Sequential changes to an antibody Fv against an acyl carrier protein

The target was the acyl carrier protein from an unclassified Pseudoclavibacter, and the sequence used may be one domain of it.

Target sequence: MTQATRSAIQASLIELVQDEFLDGDEELTHETPLLEWGVLKSIELTRLVNFIETEYRVRVPAEAVIAENMRDINAISSLVENLLAVPASK

Starting antibody, numbered sequentially along each chain: VH: QVQLQQSGAELARPGASVKLSCKASGYDFDKGWMNWVKQRTGQGLEWIGEIKARDDLIYYNEKFKGKATLTADKSSSTAYMQLSSLTSEDSAVYFCTRPPAGKGMTGNGLTYWGQGTLVTVSA VL: QAVVTQESALTTSPGETVTLTCRSSTGAVGDDYIANWVQEKPDHLFTGLIGGTSKRAPGVPARFSGSLIGDKAALTITGAQTEDEAIYFCALRRSRTLVFGGGTKLTVL

Here is the predicted structure of the unmutated complex.
């Protein structure tokens, strides 16, 4: 067992957003528009990047912190999967 | 209160395998990285690898690939390390260690340590 | 693989401030590496002090602090106490790899 599953990644990210960025009572899905609704501002994005790097032992390049990758849990999960597929050279 | 309880000492012959365990209590086992560390007498510490049970992620120090196999059982909150094809170079004390887990405190440091398991290969 | 280097030994006195350092042969701490600090007392009693280069572990006394000095990680003990006599290891993390230094024996006289 050496690979994170998509569903495990999504569950971890939903938990982070609900517990740390929201009041905890809001229903959140992988399609909730986090950027559009203002859930992810600069502080939240910094925390999110740090969470990803620590939870998955990956590096998130600065150029990856763009709207295409950060708009919702689905997009963020795809970014994490892509980073996990890259060999740990950096 | 977080505790890591490791299995008892192992005495093994060259060529055999042993499986060490590390049972966690006091917080959520599967959300953090469990690390394994080797200490031989008169030598420093060597990082063997780490496992994160929630995400099925396992990373090894290249030196220990093929030597160590990390597994975990979420239902018993227990991490395991199997050492295979034992030689005298594997005689050491082995520790499990992990960072704290919980909201805002994930993934950093080697905070909590087990008491160590002595493995002795042939005498 | 990187070689992680620490002072082999340091001596201090109660009440003094002492700084231990940790460097990598292949990069700068802070840019390429995240530092962790661990204390070993007799009979294999290990306690984590610092993670994420500067974040004190729960329950660790405030006299222990982690920082960067140039390209090295530093562990500073402000107002050393006799019970701080121990071996201190740093561990440098780069992504999926963690490497221990050789440890610093701190004597408090």
């Amino acid at each position: 067992m050496t690979q994170a599953t998509r569903s495990a990644i999504q569950a971890s990210l939903i938990e982070l957003v609900q517990d740390e960025f929201l009041d905890g009572d809001e229903e959140l899905t992988h399609e909730t528009p986090l950027l559009e609704w203002g859930v992810l501002k600069s502080i939240e994005l910094t925390r999110l990047v740090n969470f990803i790097e620590t939870e998955y032992r990956v590096r998130v390049p600065a150029e990856a912190v763009i709207a295409e990758n950060m708009r919702d849990i689905n997009a963020i999960s795809s970014l994490v999967e892509n980073l996990l597929a890259v060999p740990a050279s950096k | 209160q977080v505790q890591l309880q490791q299995s008892g000492a192992e005495l093994a012959r060259p060529g055999a395998s042993v499986k060490l365990s590390c049972k966690a209590s006091g917080y959520d086992f599967d959300k953090g990285w469990m690390n394994w560390v080797k200490q031989r007498t008169g030598q420093g510490l060597e990082w063997i690898g780490e496992i994160k049970a929630r995400d099925d992620l396992i990373y090894y120090n290249e030196k220990f690939k093929g030597k160590a196999t990390l597994t975990a059982d979420k239902s018993s909150s227990t991490a395991y390390m199997q050492l295979s094809s034992l030689t005298s170079e594997d005689s050491a004390v082995y520790f499990c260690t992990r960072p704290p887990a919980g909201k805002g405190m994930t993934g950093n440091g080697l905070t909590y340590w087990g008491q160590g398991t002595l493995v002795t290969v042939s005498a | 693989q990187a070689v992680v280097t620490q002072e082999s030994a340091l001596t201090t006195s109660p009440g003094e401030t002492v700084t231990l350092t940790c460097r990598s042969s292949t990069g700068a701490v802070g840019d390429d590496y995240i530092a962790n600090w661990v204390q070993e007392k007799p009979d294999h009693l290990f306690t984590g002090l610092i993670g994420g280069t500067s974040k004190r572990a729960p329950g660790v006394p405030a006299r222990f602090s982690g920082s960067l000095i140039g390209d090295k990680a530093a562990l500073t003990i402000t107002g050393a106490q006799t019970e701080d006599e121990a071996i201190y290891f740093c561990a440098l993390r780069r992504s999926r790899t963690l490497v221990f230094g050789g440890g610093t024996k701190l004597t408090v006289l």

Both the structures and the binding outcomes described here were computed from models of the target and binder together; none was measured.

The first design carried P99F in the heavy chain. All told, this variant was predicted to bind the target far more weakly than the starting antibody, which remained the baseline. P99 sits in CDR-H3 and made no lasting contact with the target in the baseline model. With phenylalanine there, the model gave no trustworthy placement of the antibody, so no new contacts could be read. The old contacts do not explain so large a loss. One possible reason is that proline stiffens the backbone, and replacing it with a bulky, more flexible residue may have disturbed the loop.

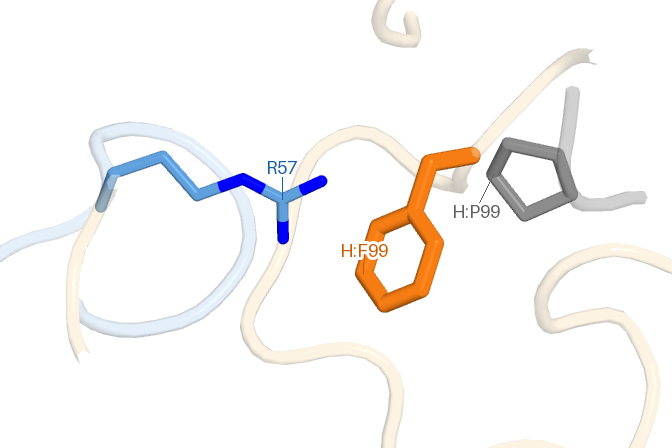
Close-up of heavy P99F laid onto the earlier design's pose, with the old side chain in gray, the new one in orange and target residue R57 in blue. Dashes in these pictures mark polar contacts in a single prediction; some don't hold up in repeat predictions, and the text doesn't count them.

The next design combined two light-chain changes, D32Q in CDR-L1 and R96L in CDR-L3. As a variant of the baseline, it was predicted to be a far weaker binder, and it was not carried forward. In the baseline, the backbone of D32 hydrogen-bonded to the target's R59. The side chain of R96 hydrogen-bonded to the backbone of the target's R57, L83, L84 and V86, and also lay against R57 and A88. The altered pair had no reliable modeled pose. Leucine cannot form side-chain hydrogen bonds, so the loss of the R96 network may have contributed, but the two changes were made together and their effects cannot be separated.

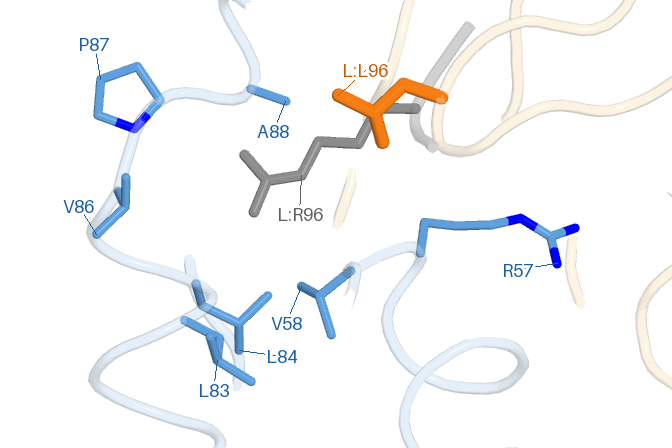
Close-up of light R96L, with target residues R57, V58, L83, L84, V86, P87 and A88.

Light-chain R94Y, in CDR-L3, was then tested on the starting antibody. Carrying this change, the complex was predicted to be more stable than the baseline, and the design became the new baseline. R94 had sat close to the target's R59, placing two positive charges near each other. Y94 instead packed against R59 and K90, and its side chain hydrogen-bonded to the backbone of S89. Nearby, light D32 gained a salt bridge with K90, while the backbone hydrogen bonds from light D31 and D32 to R59 were lost. The likely benefit was the exchange of a repelling charge for an aromatic surface that could rest against the target's basic side chains.

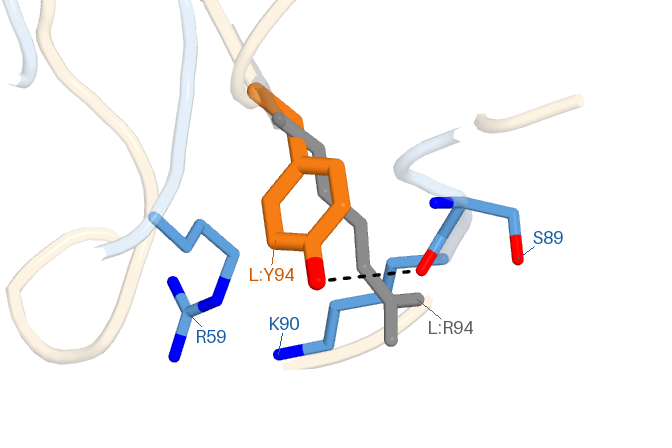
Close-up of light R94Y, with target residues R59, S89 and K90.

The same position was changed again, this time as Y94G in the light chain. With glycine installed, the binder was predicted to be inferior to the baseline, which kept Y94. The packing against the target's R59 and K90 disappeared, as did the hydrogen bond to the backbone of S89, and G94 made no lasting contact of its own. The backbone of light D32 regained its hydrogen bond to R59. Glycine has no side chain to cover this surface, which probably accounts for the loss. Like tyrosine, it also lacks the arginine's charge, so the comparison suggests that the tyrosine side chain itself was useful.

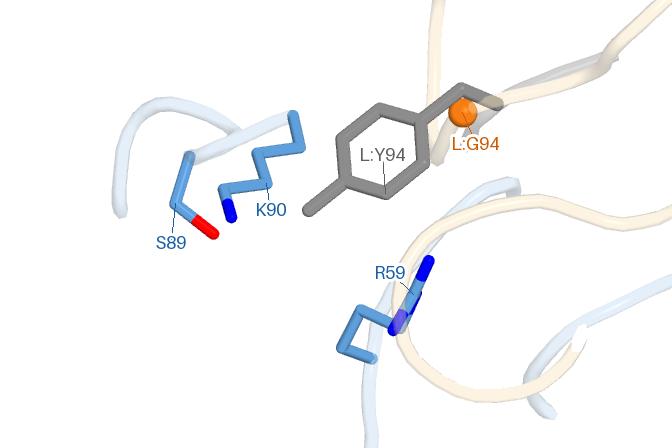
Close-up of light Y94G, with target residues R59, S89 and K90.

Attention moved to CDR-H2 with heavy-chain D55E. Binding was evaluated for this change, which was predicted neither to help nor to hurt, and the baseline stayed as it was. Heavy D55 lay close to the target's E55, an unfavorable pairing of like charges. The longer glutamate reached more of the target: it packed against A8 and Y56, its side chain hydrogen-bonded to S12 and Y56, and its backbone hydrogen-bonded to T5. Heavy T106 also gained a hydrogen bond to the target's E55. Against this, heavy W33, K52 and R54 each lost a hydrogen bond. The negative charge remained beside the target's E55, which may have helped cancel the gains.

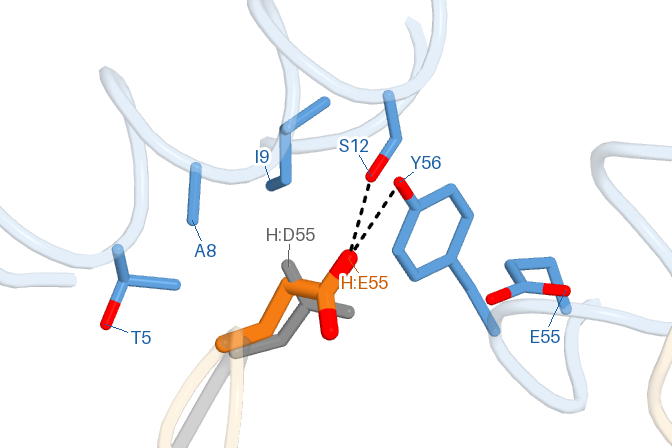
Close-up of heavy D55E, with target residues T5, A8, I9, S12, E55 and Y56.

Another paired design joined heavy K52H, in CDR-H2, with light I34T, in CDR-L1. The call for this pair was that predicted binding was up, and both changes entered the baseline. K52 had formed a salt bridge with the target's E55, packed against it and hydrogen-bonded to its backbone. H52 kept the packing and made a side-chain hydrogen bond to E55. Light residue 34 had no lasting target contact before or after the change. Elsewhere, heavy D55 now packed against the target's E55 and the backbone of light D31 hydrogen-bonded to R59, while the backbone hydrogen bond from heavy G107 to R57 was lost. Histidine can still pair with an acidic residue through a hydrogen bond, but the contacts do not show which change produced the gain.

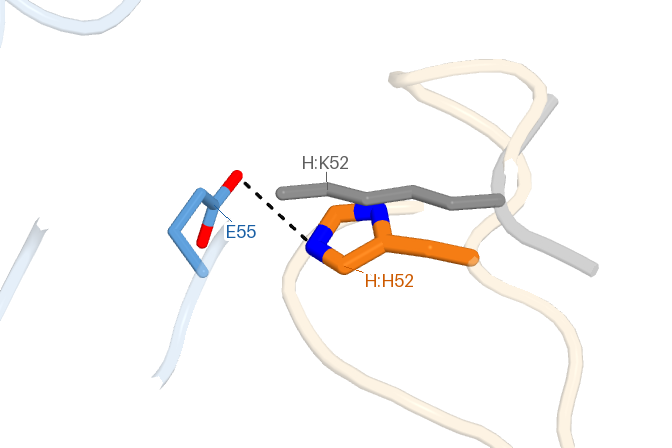
Close-up of heavy K52H, with target residue E55.

On this baseline, heavy D55H was introduced. All told, the variant was predicted to bind the target more strongly, and it became the baseline in turn. D55 had packed against the target's E55 and Y56 but still placed its negative charge near E55. H55 packed against A4, A8, E55 and Y56, and its side chain hydrogen-bonded to S12, E55 and Y56. Its backbone also hydrogen-bonded to the backbone of A4. Heavy L57 gained packing on L84, and heavy K103 gained packing on D19. Some contacts were given up: the salt bridge from heavy R54 to the target's E55, the hydrogen bond from light D31 to R59, and the packing of light D32 on K90. Replacing an acid with a polar aromatic ring probably relieved the repulsion while adding contact.

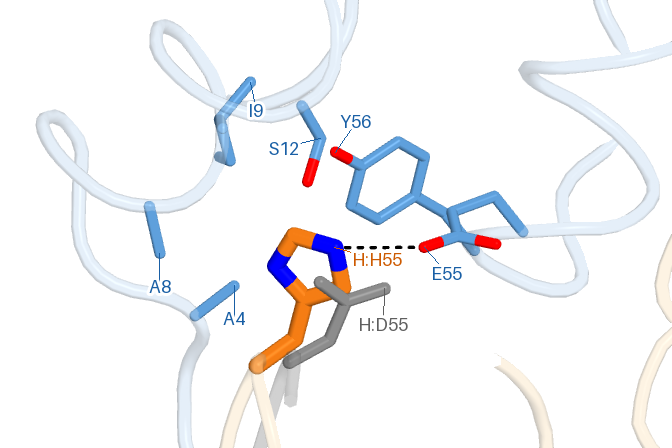
Close-up of heavy D55H, with target residues A4, A8, I9, S12, E55 and Y56.

Two residues along CDR-H2, heavy L57N was tried. As a variant of the baseline, it was predicted to be a far weaker binder, and L57 was retained. The leucine had packed against the target's A4, Y56 and L84. N57 lost that packing and instead used its side chain to hydrogen-bond to the backbone of A4. The neighboring H55 also lost its packing on A8 and its hydrogen bonds to S12 and Y56. A likely reason is that a polar side chain suited this largely nonpolar patch poorly, and one new hydrogen bond did not make up for it.

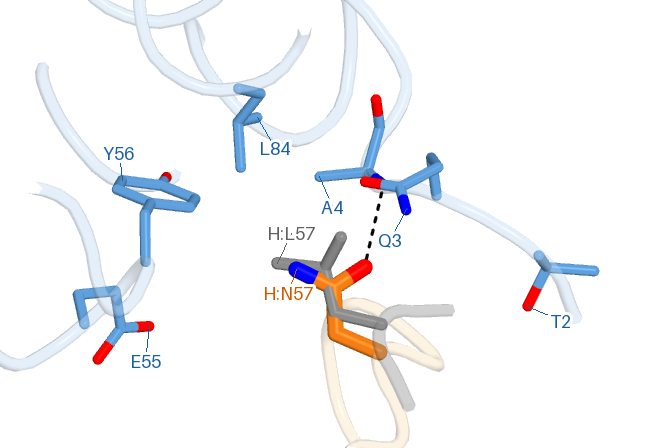
Close-up of heavy L57N, with target residues T2, Q3, A4, E55, Y56 and L84.

Heavy H52K, which restored the original lysine, was combined with light D32Q. Carrying both changes, the complex was predicted to be less stable than the baseline, and neither was kept. K52 packed against the target's E55 and regained a salt bridge with it, replacing the hydrogen bond made by H52. In the light chain, the salt bridge from D32 to K90 was lost, and Q32 made only slight contact with R59. Heavy W33 lost its hydrogen bond to the backbone of E55, and light Y94 no longer packed against K90, although heavy R54 gained packing on S12. Uncharged glutamine cannot form a salt bridge with K90, which may have mattered, but the separate effects remain unresolved.

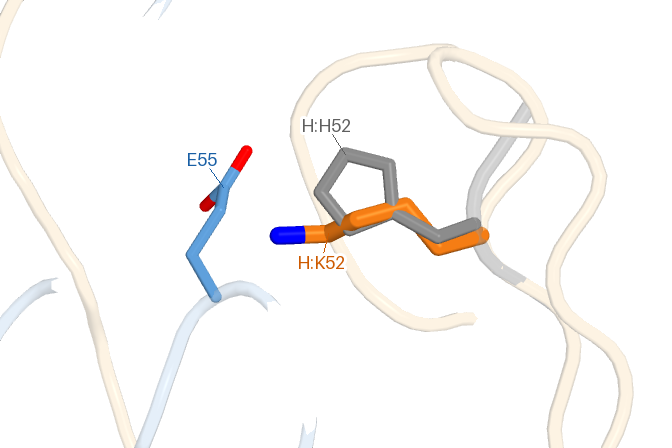
Close-up of heavy H52K, with target residue E55.

The following design held two CDR-L3 changes in the light chain, R93E and S95G. With both installed, the binder was predicted to be inferior, so the baseline was unchanged. R93 had packed against the target's R57 despite their matching charges, and the side chain of S95 had hydrogen-bonded to the backbone of R57. E93 and G95 each made only faint contact with R57, and the salt bridge from light D32 to K90 was also lost. An acid near R57 might have been expected to help through charge, so charge alone does not explain the result. Nor can the loss be assigned to either change.

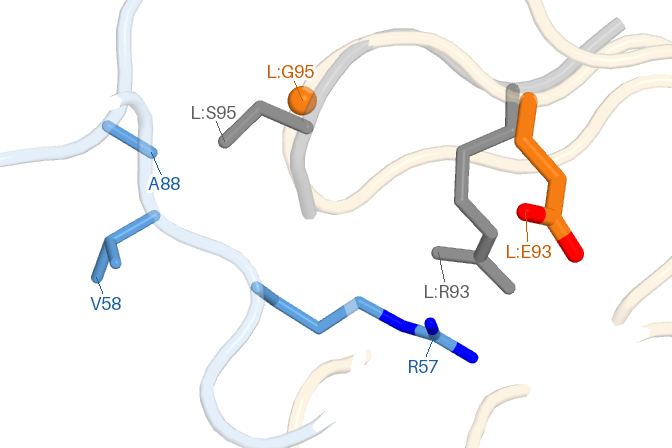
Close-up of light R93E and S95G, with target residues R57, V58 and A88.

Heavy D56R returned to CDR-H2. Binding was evaluated for this change, which was predicted neither to help nor to hurt, and D56 stayed in the baseline. The backbone of D56 had hydrogen-bonded to the target's T2. R56 lost that bond and only grazed T2 and Q3. Farther away, heavy K31 lost its salt bridge with E15, and heavy K103 shifted its packing from D19 to E20. In the light chain, D32 gained a salt bridge with R59, and Y94 gained packing on the same residue. These gains and losses may have balanced, and the side chain at position 56 appeared to contribute little.

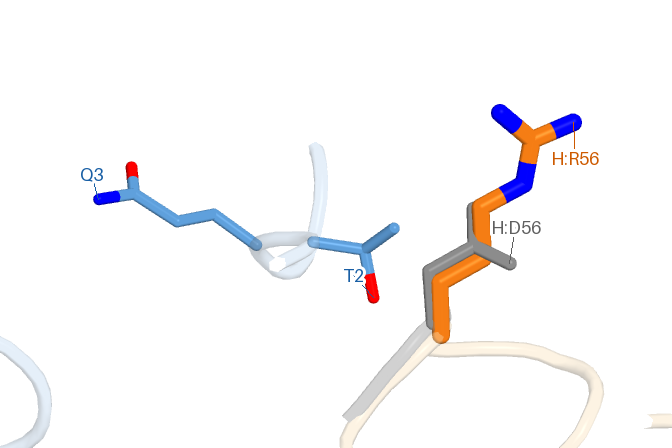
Close-up of heavy D56R, with target residues T2 and Q3.

Light S95T isolated one of the CDR-L3 positions altered earlier. The call for this change was that predicted binding was flat, and S95 remained. The serine's hydrogen bond to the backbone of the target's R57 was lost. T95 touched R57, V58, R59, A88 and S89, but only lightly. Light D32 also lost its salt bridge with K90, while heavy K103 exchanged packing on D19 for packing on E20. Threonine is slightly larger than serine but similarly polar, so the substitution was probably mild enough to be tolerated even without that hydrogen bond.

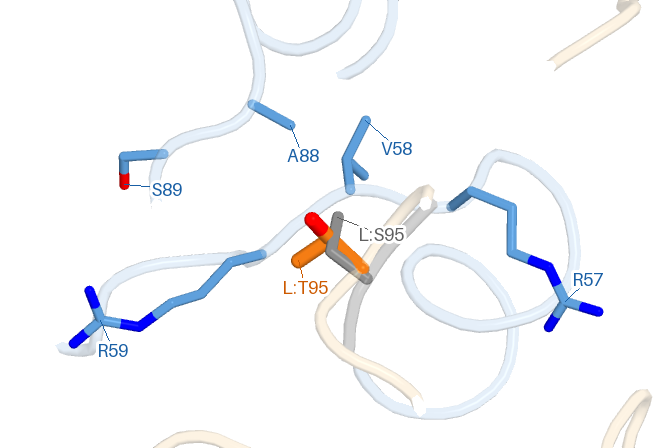
Close-up of light S95T, with target residues R57, V58, R59, A88 and S89.

Heavy L57I tested a closer relative of leucine in CDR-H2. All told, the variant was predicted to bind the target no differently, and L57 was kept. I57 still packed against the target's A4 but lost the leucine's contacts with Y56 and L84. Because predicted binding held steady, those two contacts do not seem essential by themselves. Isoleucine is also aliphatic and similar in size, which probably explains why it was accepted where asparagine was not.

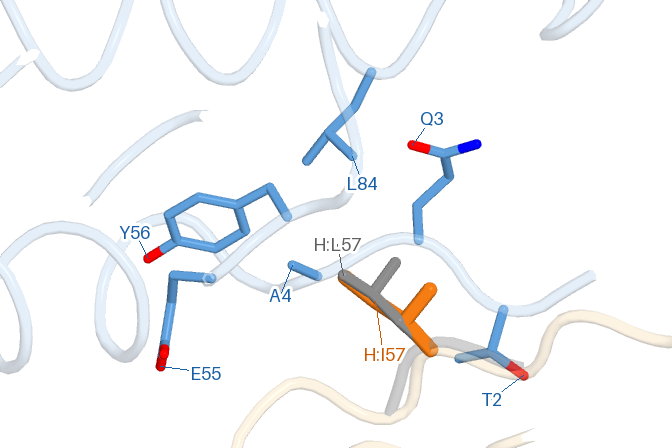
Close-up of heavy L57I, with target residues T2, Q3, A4, E55, Y56 and L84.

Heavy D56Q came next. As a variant of the baseline, it was predicted to be an equally effective binder, and it was not carried forward. The backbone hydrogen bond from position 56 to the target's T2 was preserved, and light D32 gained a salt bridge with R59. The glutamine side chain made no lasting contact. With aspartate, arginine and glutamine all giving similar predictions, the charge at this position appeared to matter little.

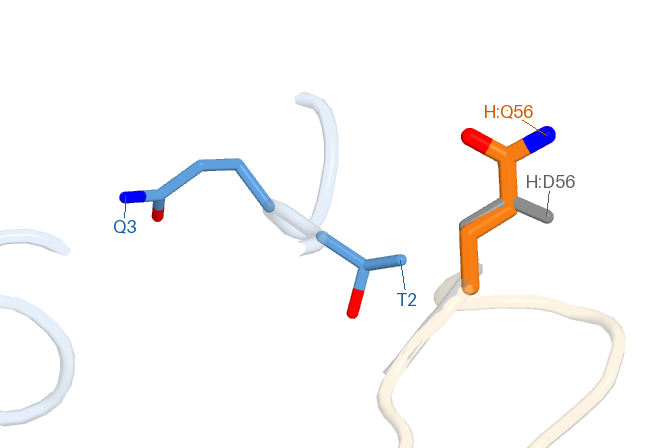
Close-up of heavy D56Q, with target residues T2 and Q3.

Heavy L57F placed an aromatic ring at position 57. Carrying this change, the complex was predicted to be less stable than the baseline, which retained L57. F57 packed against the target's T5, Y56 and L84, but no longer against A4. The neighboring H55 lost its hydrogen bonds to S12 and Y56, and heavy Y59 lost its hydrogen bond to the backbone of Y56. The backbone of heavy T106 gained a hydrogen bond to T54, and the side chain of light Y94 gained one to the backbone of S89. The larger ring probably fitted less comfortably and disturbed its neighbors, even though it was hydrophobic.

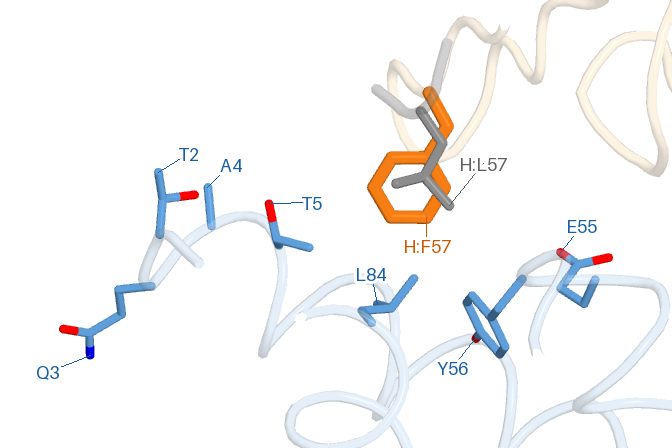
Close-up of heavy L57F, with target residues T2, Q3, A4, T5, E55, Y56 and L84.

The best design overall therefore carried heavy K52H and D55H with light I34T and R94Y, and it was predicted to bind far better than the starting antibody.

Sequence of the best design: VH: QVQLQQSGAELARPGASVKLSCKASGYDFDKGWMNWVKQRTGQGLEWIGEIHARHDLIYYNEKFKGKATLTADKSSSTAYMQLSSLTSEDSAVYFCTRPPAGKGMTGNGLTYWGQGTLVTVSA VL: QAVVTQESALTTSPGETVTLTCRSSTGAVGDDYTANWVQEKPDHLFTGLIGGTSKRAPGVPARFSGSLIGDKAALTITGAQTEDEAIYFCALRYSRTLVFGGGTKLTVL

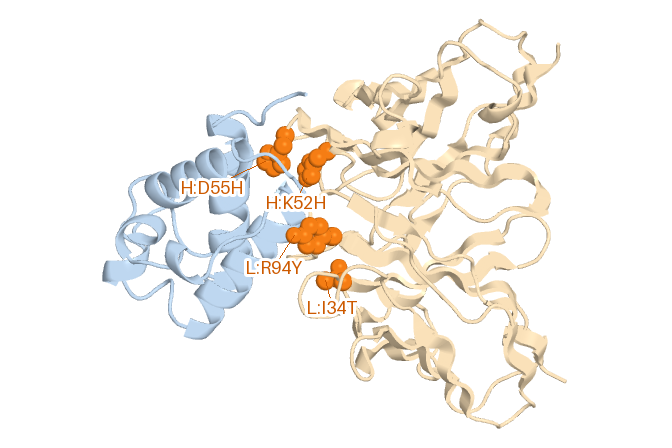
The whole final complex, with the target in pale blue, the binder in pale orange and the side chains that differ from the start shown as orange spheres.

The predictions favor a binder that matches the target's separate acidic, basic and nonpolar patches. In the final model, heavy K31 and R54 paired with the target's E15, and heavy K103 contacted D19. Heavy E50 paired with R57, and light D32 with K90. Heavy W33 and Y59 added aromatic contact around E55, Y56 and R57, while light R96 hydrogen-bonded to the backbone of R57 and V86. Of these residues, only light D32 and R96 were altered, always alongside another change, so the importance of each is inferred from the model.

The clearest preferences came from positions changed alone. Heavy position 55 favored histidine over aspartate, and glutamate had offered no advantage over aspartate in an earlier baseline. Heavy position 57 favored a medium-sized aliphatic side chain: leucine and isoleucine were equivalent, phenylalanine was worse and asparagine much worse. Light position 94 favored tyrosine over both arginine and glycine. Heavy position 56 was permissive, and light position 95 accepted serine or threonine.

Histidine at heavy position 52 was present in the better design of both comparisons with lysine, but another change accompanied it each time, so that preference is tentative. The predictions advise against phenylalanine at heavy position 99, a polar residue or large ring at heavy position 57, and an acid at heavy position 55 beside the target's E55. They also give reason for caution about replacing light D32 or R96, or changing light R93 and S95 together.